Tuning a minibinder against catfish CARD8

The starting design was a helical minibinder of 92 residues, modelled against a sequence from caspase recruitment domain-containing protein 8 (isoform X5) of the catfish Silurus asotus. Every structure and binding effect described here was predicted by computation, not measured.

Target: MFIYLSAADFVDKHRDILIQKVSSVMEIADGLLSKEMINDELYSTIRAAATSPEKMRILYTNCLTFRAVKEEYYTILKKKNPHLVDKLENGSSNA

Starting binder: MKKKKKEEKEEKLLLILLNRANIFVFLGNRKIDYDEEDVENGFKSLDGYSAEEVKSVFNKVLEEFKKKYGKDEKLFEKFKSYGERVIELKAQ

Predicted complex (target, then binder):
Amino acid sequence: MFIYLSAADFVDKHRDILIQKVSSVMEIADGLLSKEMINDELYSTIRAAATSPEKMRILYTNCLTFRAVKEEYYTILKKKNPHLVDKLENGSSNA
Amino acid sequence: MKKKKKEEKEEKLLLILLNRANIFVFLGNRKIDYDEEDVENGFKSLDGYSAEEVKSVFNKVLEEFKKKYGKDEKLFEKFKSYGERVIELKAQ
Repeated sequence: MFIYLSAADFVDKHRDILIQKVSSVMEIADGLLSKEMINDELYSTIRAAATSPEKMRILYTNCLTFRAVKEEYYTILKKKNPHLVDKLENGSSNA
Repeated sequence: MKKKKKEEKEEKLLLILLNRANIFVFLGNRKIDYDEEDVENGFKSLDGYSAEEVKSVFNKVLEEFKKKYGKDEKLFEKFKSYGERVIELKAQ
């Protein structure tokens, strides 16, 4: 038996942990902007937010309701935060 | 006093719906369809807003969208239909 979460399911399942632990939120926003998945207004709003968790909540509310955007977000997370992604993918089966 | 908090709530809703309009441009450019799960997630993400609030702000966003993308009738109708479905779910 193999258990694989889709990229979208992964980022939804681990929403709270990702909001709290991801600090390089503007790197994610840069990637989404370059893919035209967020506009300049949202990008500026994210930049202006005072804390990383606030920036992450803005992402989840404003663009991370669409599967296509969640997939790109996962790709960026895996590239920029590989240890966190690996821990969450493996930790679900091992404490 | 309460008026300022209401204006901030509306500004947040406007930002949300403007960016969803942008995502529809992205989807259209790549020929990616949205599905029922996207509609349901869109509805649930607006839990703090009434159907009336969402409809009011969506109509403003749709008017701006028409100015920029109205020549692309297929794109316009997809975004309009998405918003109408989200509003219908809120009104239940």

The binder's first helix lay across the target, with Leu15 near one end of the contact, Asn19 and Ile23 in the middle, and Phe26 further along. Its second helix reached the target's Thr65, Phe66 and Arg67, and its fourth supplied Tyr82. Each round mutated the binder and compared the result with the reference, the best design so far.

Round 1 combined Leu18Val and Phe24Val. Leu18 had grazed the target's Asn39, and Phe24 had rested on its Phe66. The modelled interface was essentially unchanged, so the starting design remained the reference. Val24 still met Phe66, now joined by the binder's Leu27 and Tyr34, which may have compensated for the missing ring.

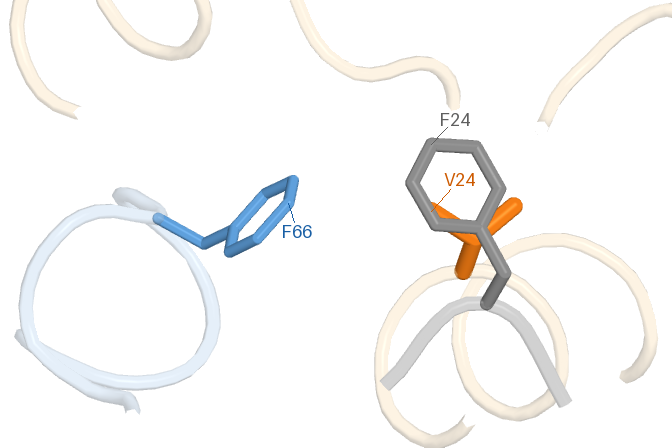
Phe24Val beside target Phe66, with the old side chain gray, the new one orange and the target blue. Dashes in these pictures mark polar contacts in a single prediction; the discussion ignores those that don't recur across predictions.

Round 2 tried Phe24Arg, replacing that same partner of Phe66, and Arg30Ser, at a residue that brushed the target's Lys35. The modelled interface deteriorated sharply. Arg24 only skimmed target Lys35 and Glu36, and Ser30 made no lasting contact. Position 24 may need a nonpolar side chain, though either mutation could have been responsible.

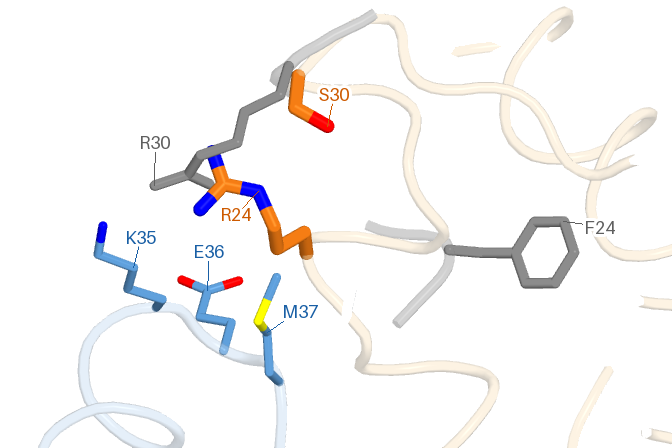
Phe24Arg and Arg30Ser near target Lys35, Glu36 and Met37, with the old binder overlaid on the new pose.

In round 3, Ile16Leu and Leu18Phe changed residues lying lightly against the target's Thr61 and Asn62, and its Asn39, respectively. The modelled interface held steady. Both replacements kept those faint contacts, suggesting tolerant positions at the rim.

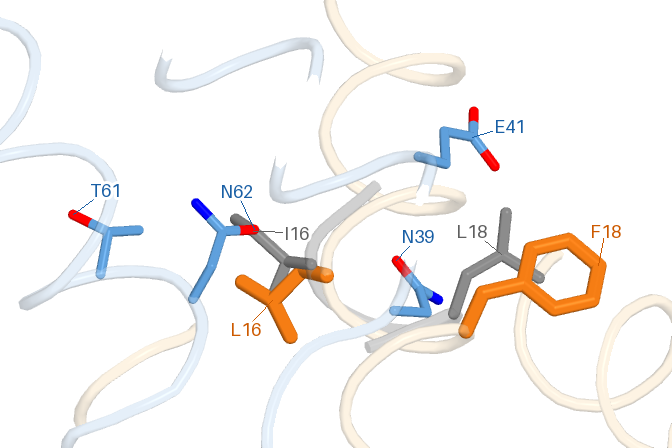
Ile16Leu and Leu18Phe with target Asn39, Glu41, Thr61 and Asn62.

Round 4 paired Asn19Tyr with Ile23Leu. Asn19 had hydrogen-bonded to the backbone of target Asn39 and touched Ile38 and Leu42, while Ile23 sat against target Cys63, Phe66 and Val69. A large deterioration of the modelled interface followed. Tyr19 met Leu42 and Asn62 without the hydrogen bond, and Leu23 traded Cys63 for Met37. Either loss could have spoiled a close fit.

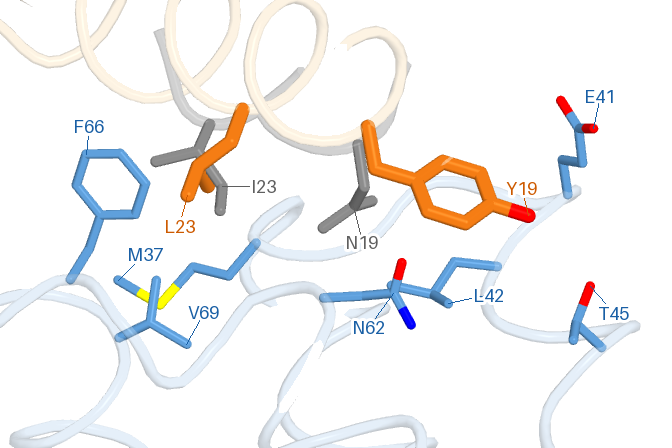
Asn19Tyr and Ile23Leu among target Met37, Leu42, Asn62, Phe66 and Val69.

Round 5 introduced Arg20Lys and Phe26Ala, whose original residues leaned on the target's Phe66 and Met37, respectively. There was little change in the modelled interface, and neither was kept. Lys20 retained Phe66 and hydrogen-bonded to target Thr65, Ala26 met target Glu36, and the binder's Arg30 bonded to the backbone of Lys35. These new contacts brought no evident net benefit.

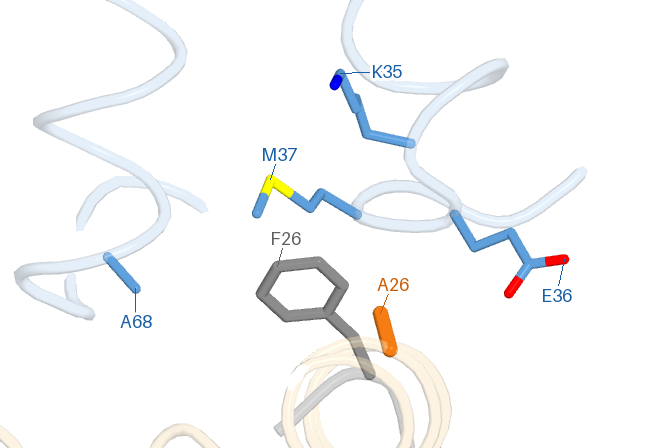
Phe26Ala with target Lys35, Glu36, Met37 and Ala68.

Round 6 revisited Ile16Leu, at the edge of target Thr61 and Asn62, alongside Tyr82Leu, which replaced a ring touching target Phe66. The modelled interface deteriorated greatly. Leu82 had no stable target contact, and the binder's Phe24 also lost Phe66. Since Leu16 had been tolerated in round 3, the loss of Tyr82 was the likelier cause.

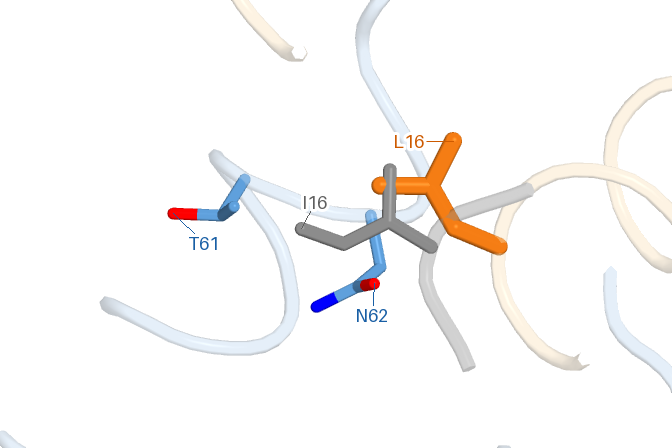
Ile16Leu beside target Thr61 and Asn62.

Round 7 brought Leu15Ile and Ile23Lys. Leu15 had covered the target's Glu41, Leu42 and Thr45, and Ile23 its Cys63, Phe66 and Val69. The modelled interface deteriorated severely, and the binder could not be placed reliably. Putting a charge into a nonpolar patch is generally costly, although Ile15 may have contributed.

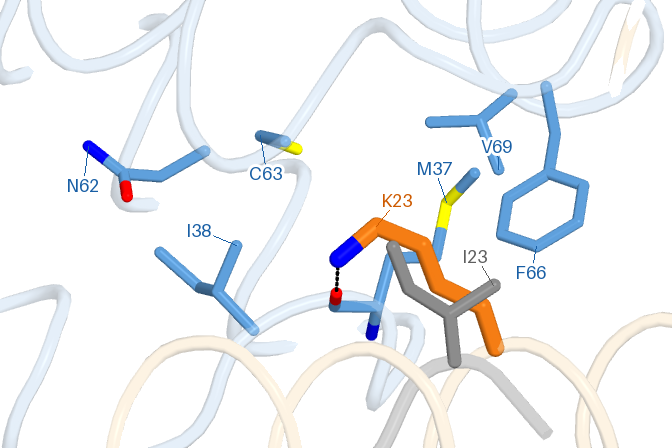
Ile23Lys with target Met37, Cys63, Phe66 and Val69.

In round 8, Ile23Phe changed the residue on that patch again, while Ser45Arg replaced one that just reached target Thr65. The deterioration in the modelled interface was large, with no dependable binding position emerging. Both side chains were bigger, so crowding was plausible, but there were no trustworthy contacts to confirm it.

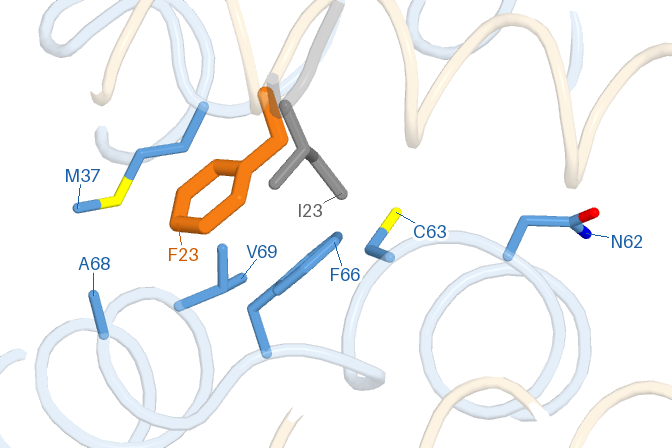
Ile23Phe with target Met37, Cys63, Phe66 and Val69.

Round 9 made Phe26Ser and Leu27Gln. Phe26 had lain on target Met37, and Leu27 had brushed target Phe66 and Ala68. The modelled interface deteriorated markedly. Ser26 hydrogen-bonded to the backbone of target Glu36, while Gln27 hardly reached Met37 and Ala68. One new bond perhaps could not repay making two neighbouring nonpolar residues polar.

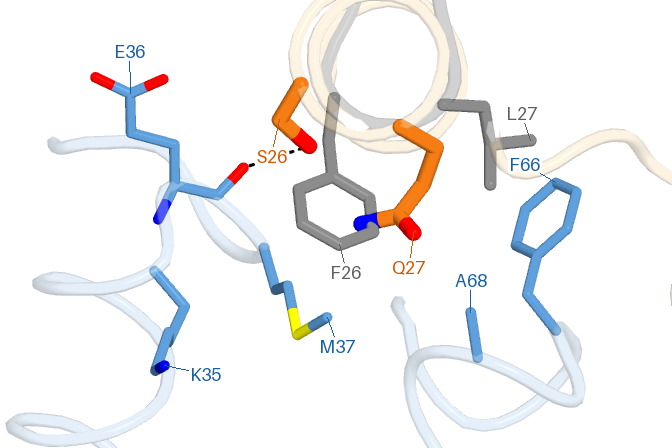
Phe26Ser and Leu27Gln near target Glu36, Met37, Phe66 and Ala68.

Round 10 tested Leu27Tyr and Asn29Leu, at residues only loosely touching the target's Phe66 and Ala68, and its Glu36, respectively. The modelled interface deteriorated. Tyr27 sat more firmly against Phe66 and Ala68, and Leu29 still only skimmed Glu36, so the contacts did not explain the result.

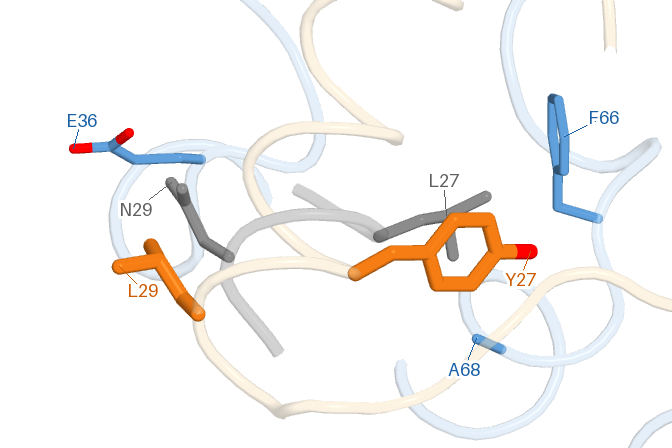
Leu27Tyr and Asn29Leu with target Glu36, Phe66 and Ala68.

Round 11 applied Phe26Ala alone, removing the ring that lay on target Met37. The modelled interface improved, and this design became the reference. Ala26 nestled against target Glu36, and the binder's Arg30 touched target Lys35 and hydrogen-bonded to its backbone. A methyl group probably let the helix settle closer while keeping the position nonpolar. In round 5, Arg20Lys had apparently masked this benefit.

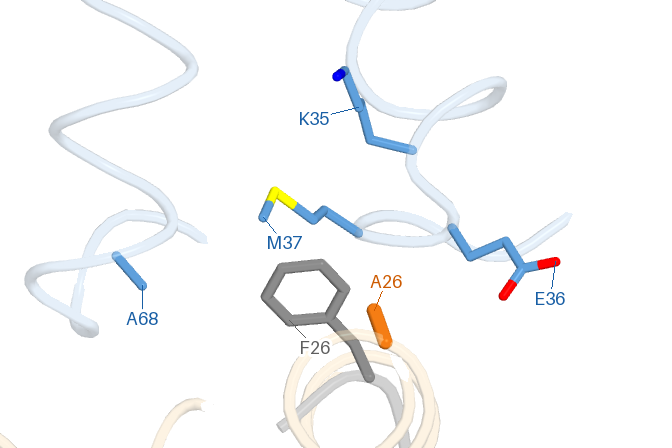
Phe26Ala beside target Lys35, Glu36, Met37 and Ala68.

Round 12 added Arg20Phe to the new reference, where Arg20 rested on target Phe66. The modelled interface stayed about level, and the mutation was dropped. Phe20 touched Thr65 as well as Phe66, and the binder's Asn19 and Asn41 gained bonds to the target's backbone. Again, extra contacts did not amount to a predicted gain.

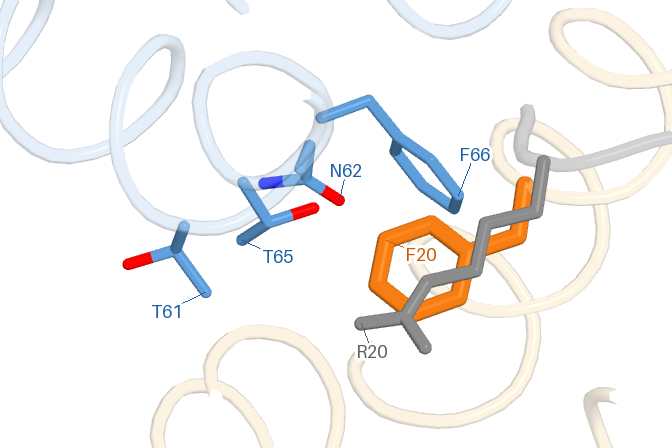
Arg20Phe with target Thr61, Asn62, Thr65 and Phe66.

Round 13 combined Asn19Ile and Arg30Gly. In the reference, Asn19 hydrogen-bonded to the backbone of target Met37 and Asn39, and Arg30 to that of Lys35. The modelled interface deteriorated steeply. Ile19 lay against target Leu42, Asn62 and Cys63, Gly30 had no steady partner, and the binder's Leu15 lost target Thr45. Nonpolar contact apparently could not replace the backbone bonds given up at both positions.

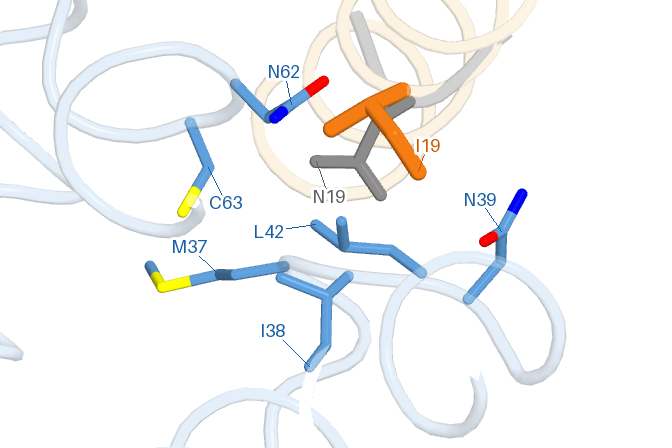
Asn19Ile among target Met37, Asn39, Leu42, Asn62 and Cys63.

In round 14, Ala26Arg and Tyr82Ala replaced residues touching the target's Glu36 and Phe66, respectively. The result was a deterioration of the modelled interface. Arg26 bonded to the Glu36 backbone and reached target Ile38 and Asn39, but Ala82 lost contact and the binder's Leu15 left all its target partners. Added bulk at one site or a gap at the other may have shifted the binder.

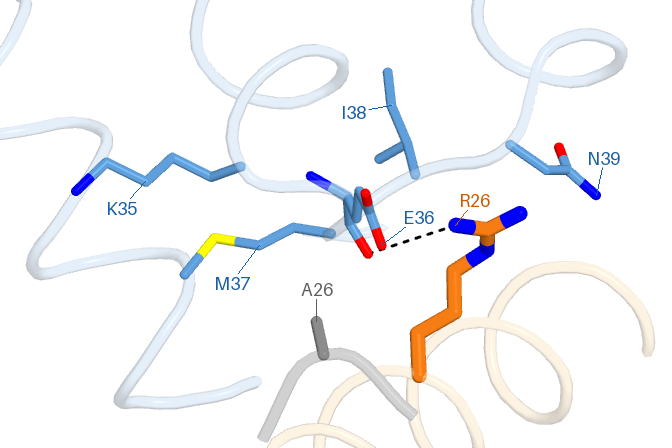
Ala26Arg with target Lys35, Glu36, Ile38 and Asn39.

Round 15 paired Asn22Gln with Asn29Lys. Both asparagines had hydrogen-bonded to target Glu36, Asn22 to its backbone, and Asn22 also touched target Asn39. The modelled interface improved, and both mutations entered the reference. Gln22 kept its contacts and also lay against Glu36, while Lys29 formed a salt bridge with it. Longer reach and complementary charge could each have helped.

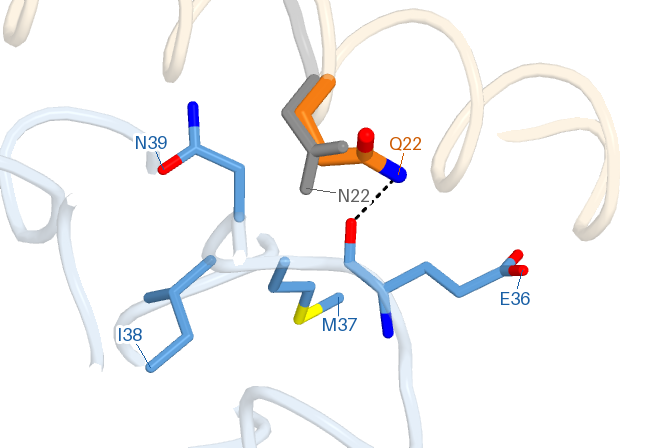
Asn22Gln beside target Glu36, Met37, Ile38 and Asn39.

Round 16 made the single mutation Asn19Asp, at the residue bonded to the backbone of target Met37 and Asn39. The modelled interface deteriorated heavily. Asp19 kept the Asn39 bond but lost the one to Met37, and the binder's Ile23 slipped off target Cys63. Aspartate has nearly asparagine's shape but is charged and cannot donate a side-chain hydrogen bond, so, like tyrosine and isoleucine, it probably lacked the amide this site suited.

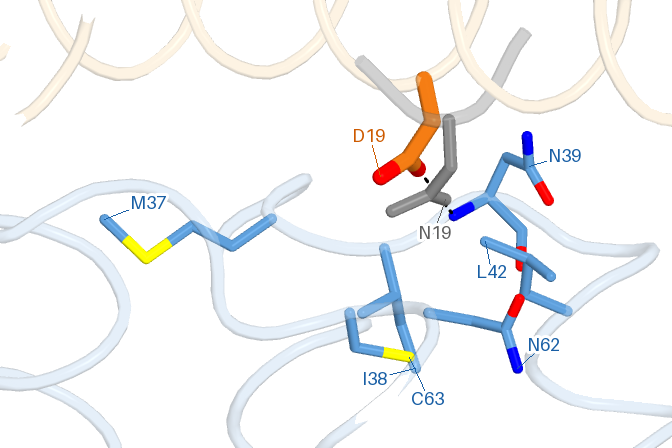
Asn19Asp with target Met37, Ile38, Asn39, Leu42 and Cys63.

Round 17 tried Leu18Ala and Glu37Asp. Leu18 had grazed the target's Asn39 and Glu41, and Glu37 had formed a salt bridge with its Arg67. The modelled interface improved, making this the reference. Ala18 still brushed Asn39 and Asp37 kept the bridge, so the contacts offered no clear explanation, and neither mutation could be credited alone.

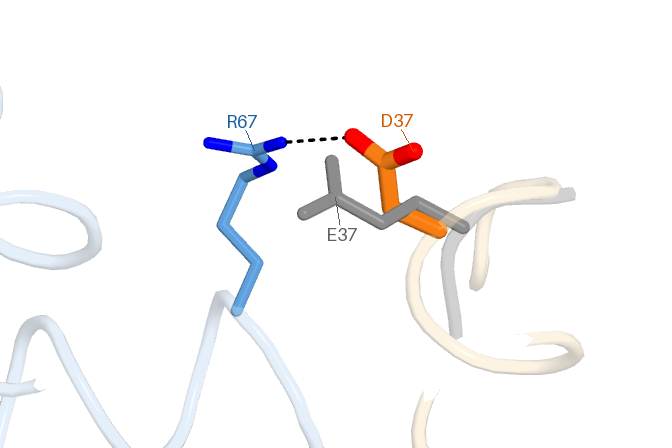
Glu37Asp beside target Arg67.

That design was the best overall. Carrying Leu18Ala, Asn22Gln, Phe26Ala, Asn29Lys and Glu37Asp, it had a confidently modelled interface that was greatly improved over the start.

Final binder: MKKKKKEEKEEKLLLILANRAQIFVALGKRKIDYDEDDVENGFKSLDGYSAEEVKSVFNKVLEEFKKKYGKDEKLFEKFKSYGERVIELKAQ

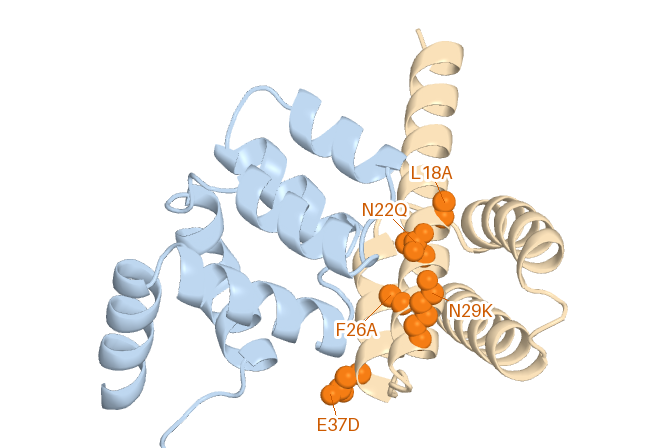
The final complex, with the target pale blue, the binder pale orange and the mutated side chains as orange spheres.

The predictions favored a binder that combined nonpolar cover around the target's Phe66 with hydrogen bonds to its backbone from Lys35 to Asn39. The cover came from Ile23 on target Met37, Cys63, Phe66 and Val69, supported by Tyr82 and a nonpolar residue at 24, while Leu15 covered target Leu42 and its neighbours. The bonds came from Asn19, Gln22 and Arg30, with a small alanine at 26 beside them. At the edges, the favored design offered Lys29 to the target's Glu36, and Asp35 and Asp37 to its Arg67. Binder positions 16, 18 and 20 appeared more forgiving.

The clearest thing to avoid was replacing the amide of Asn19. The predictions also went against designs that altered Ile23 or Leu27, shrank Tyr82 or Arg30, or put a polar residue at 24 or 26, although those mutations were only tested in pairs.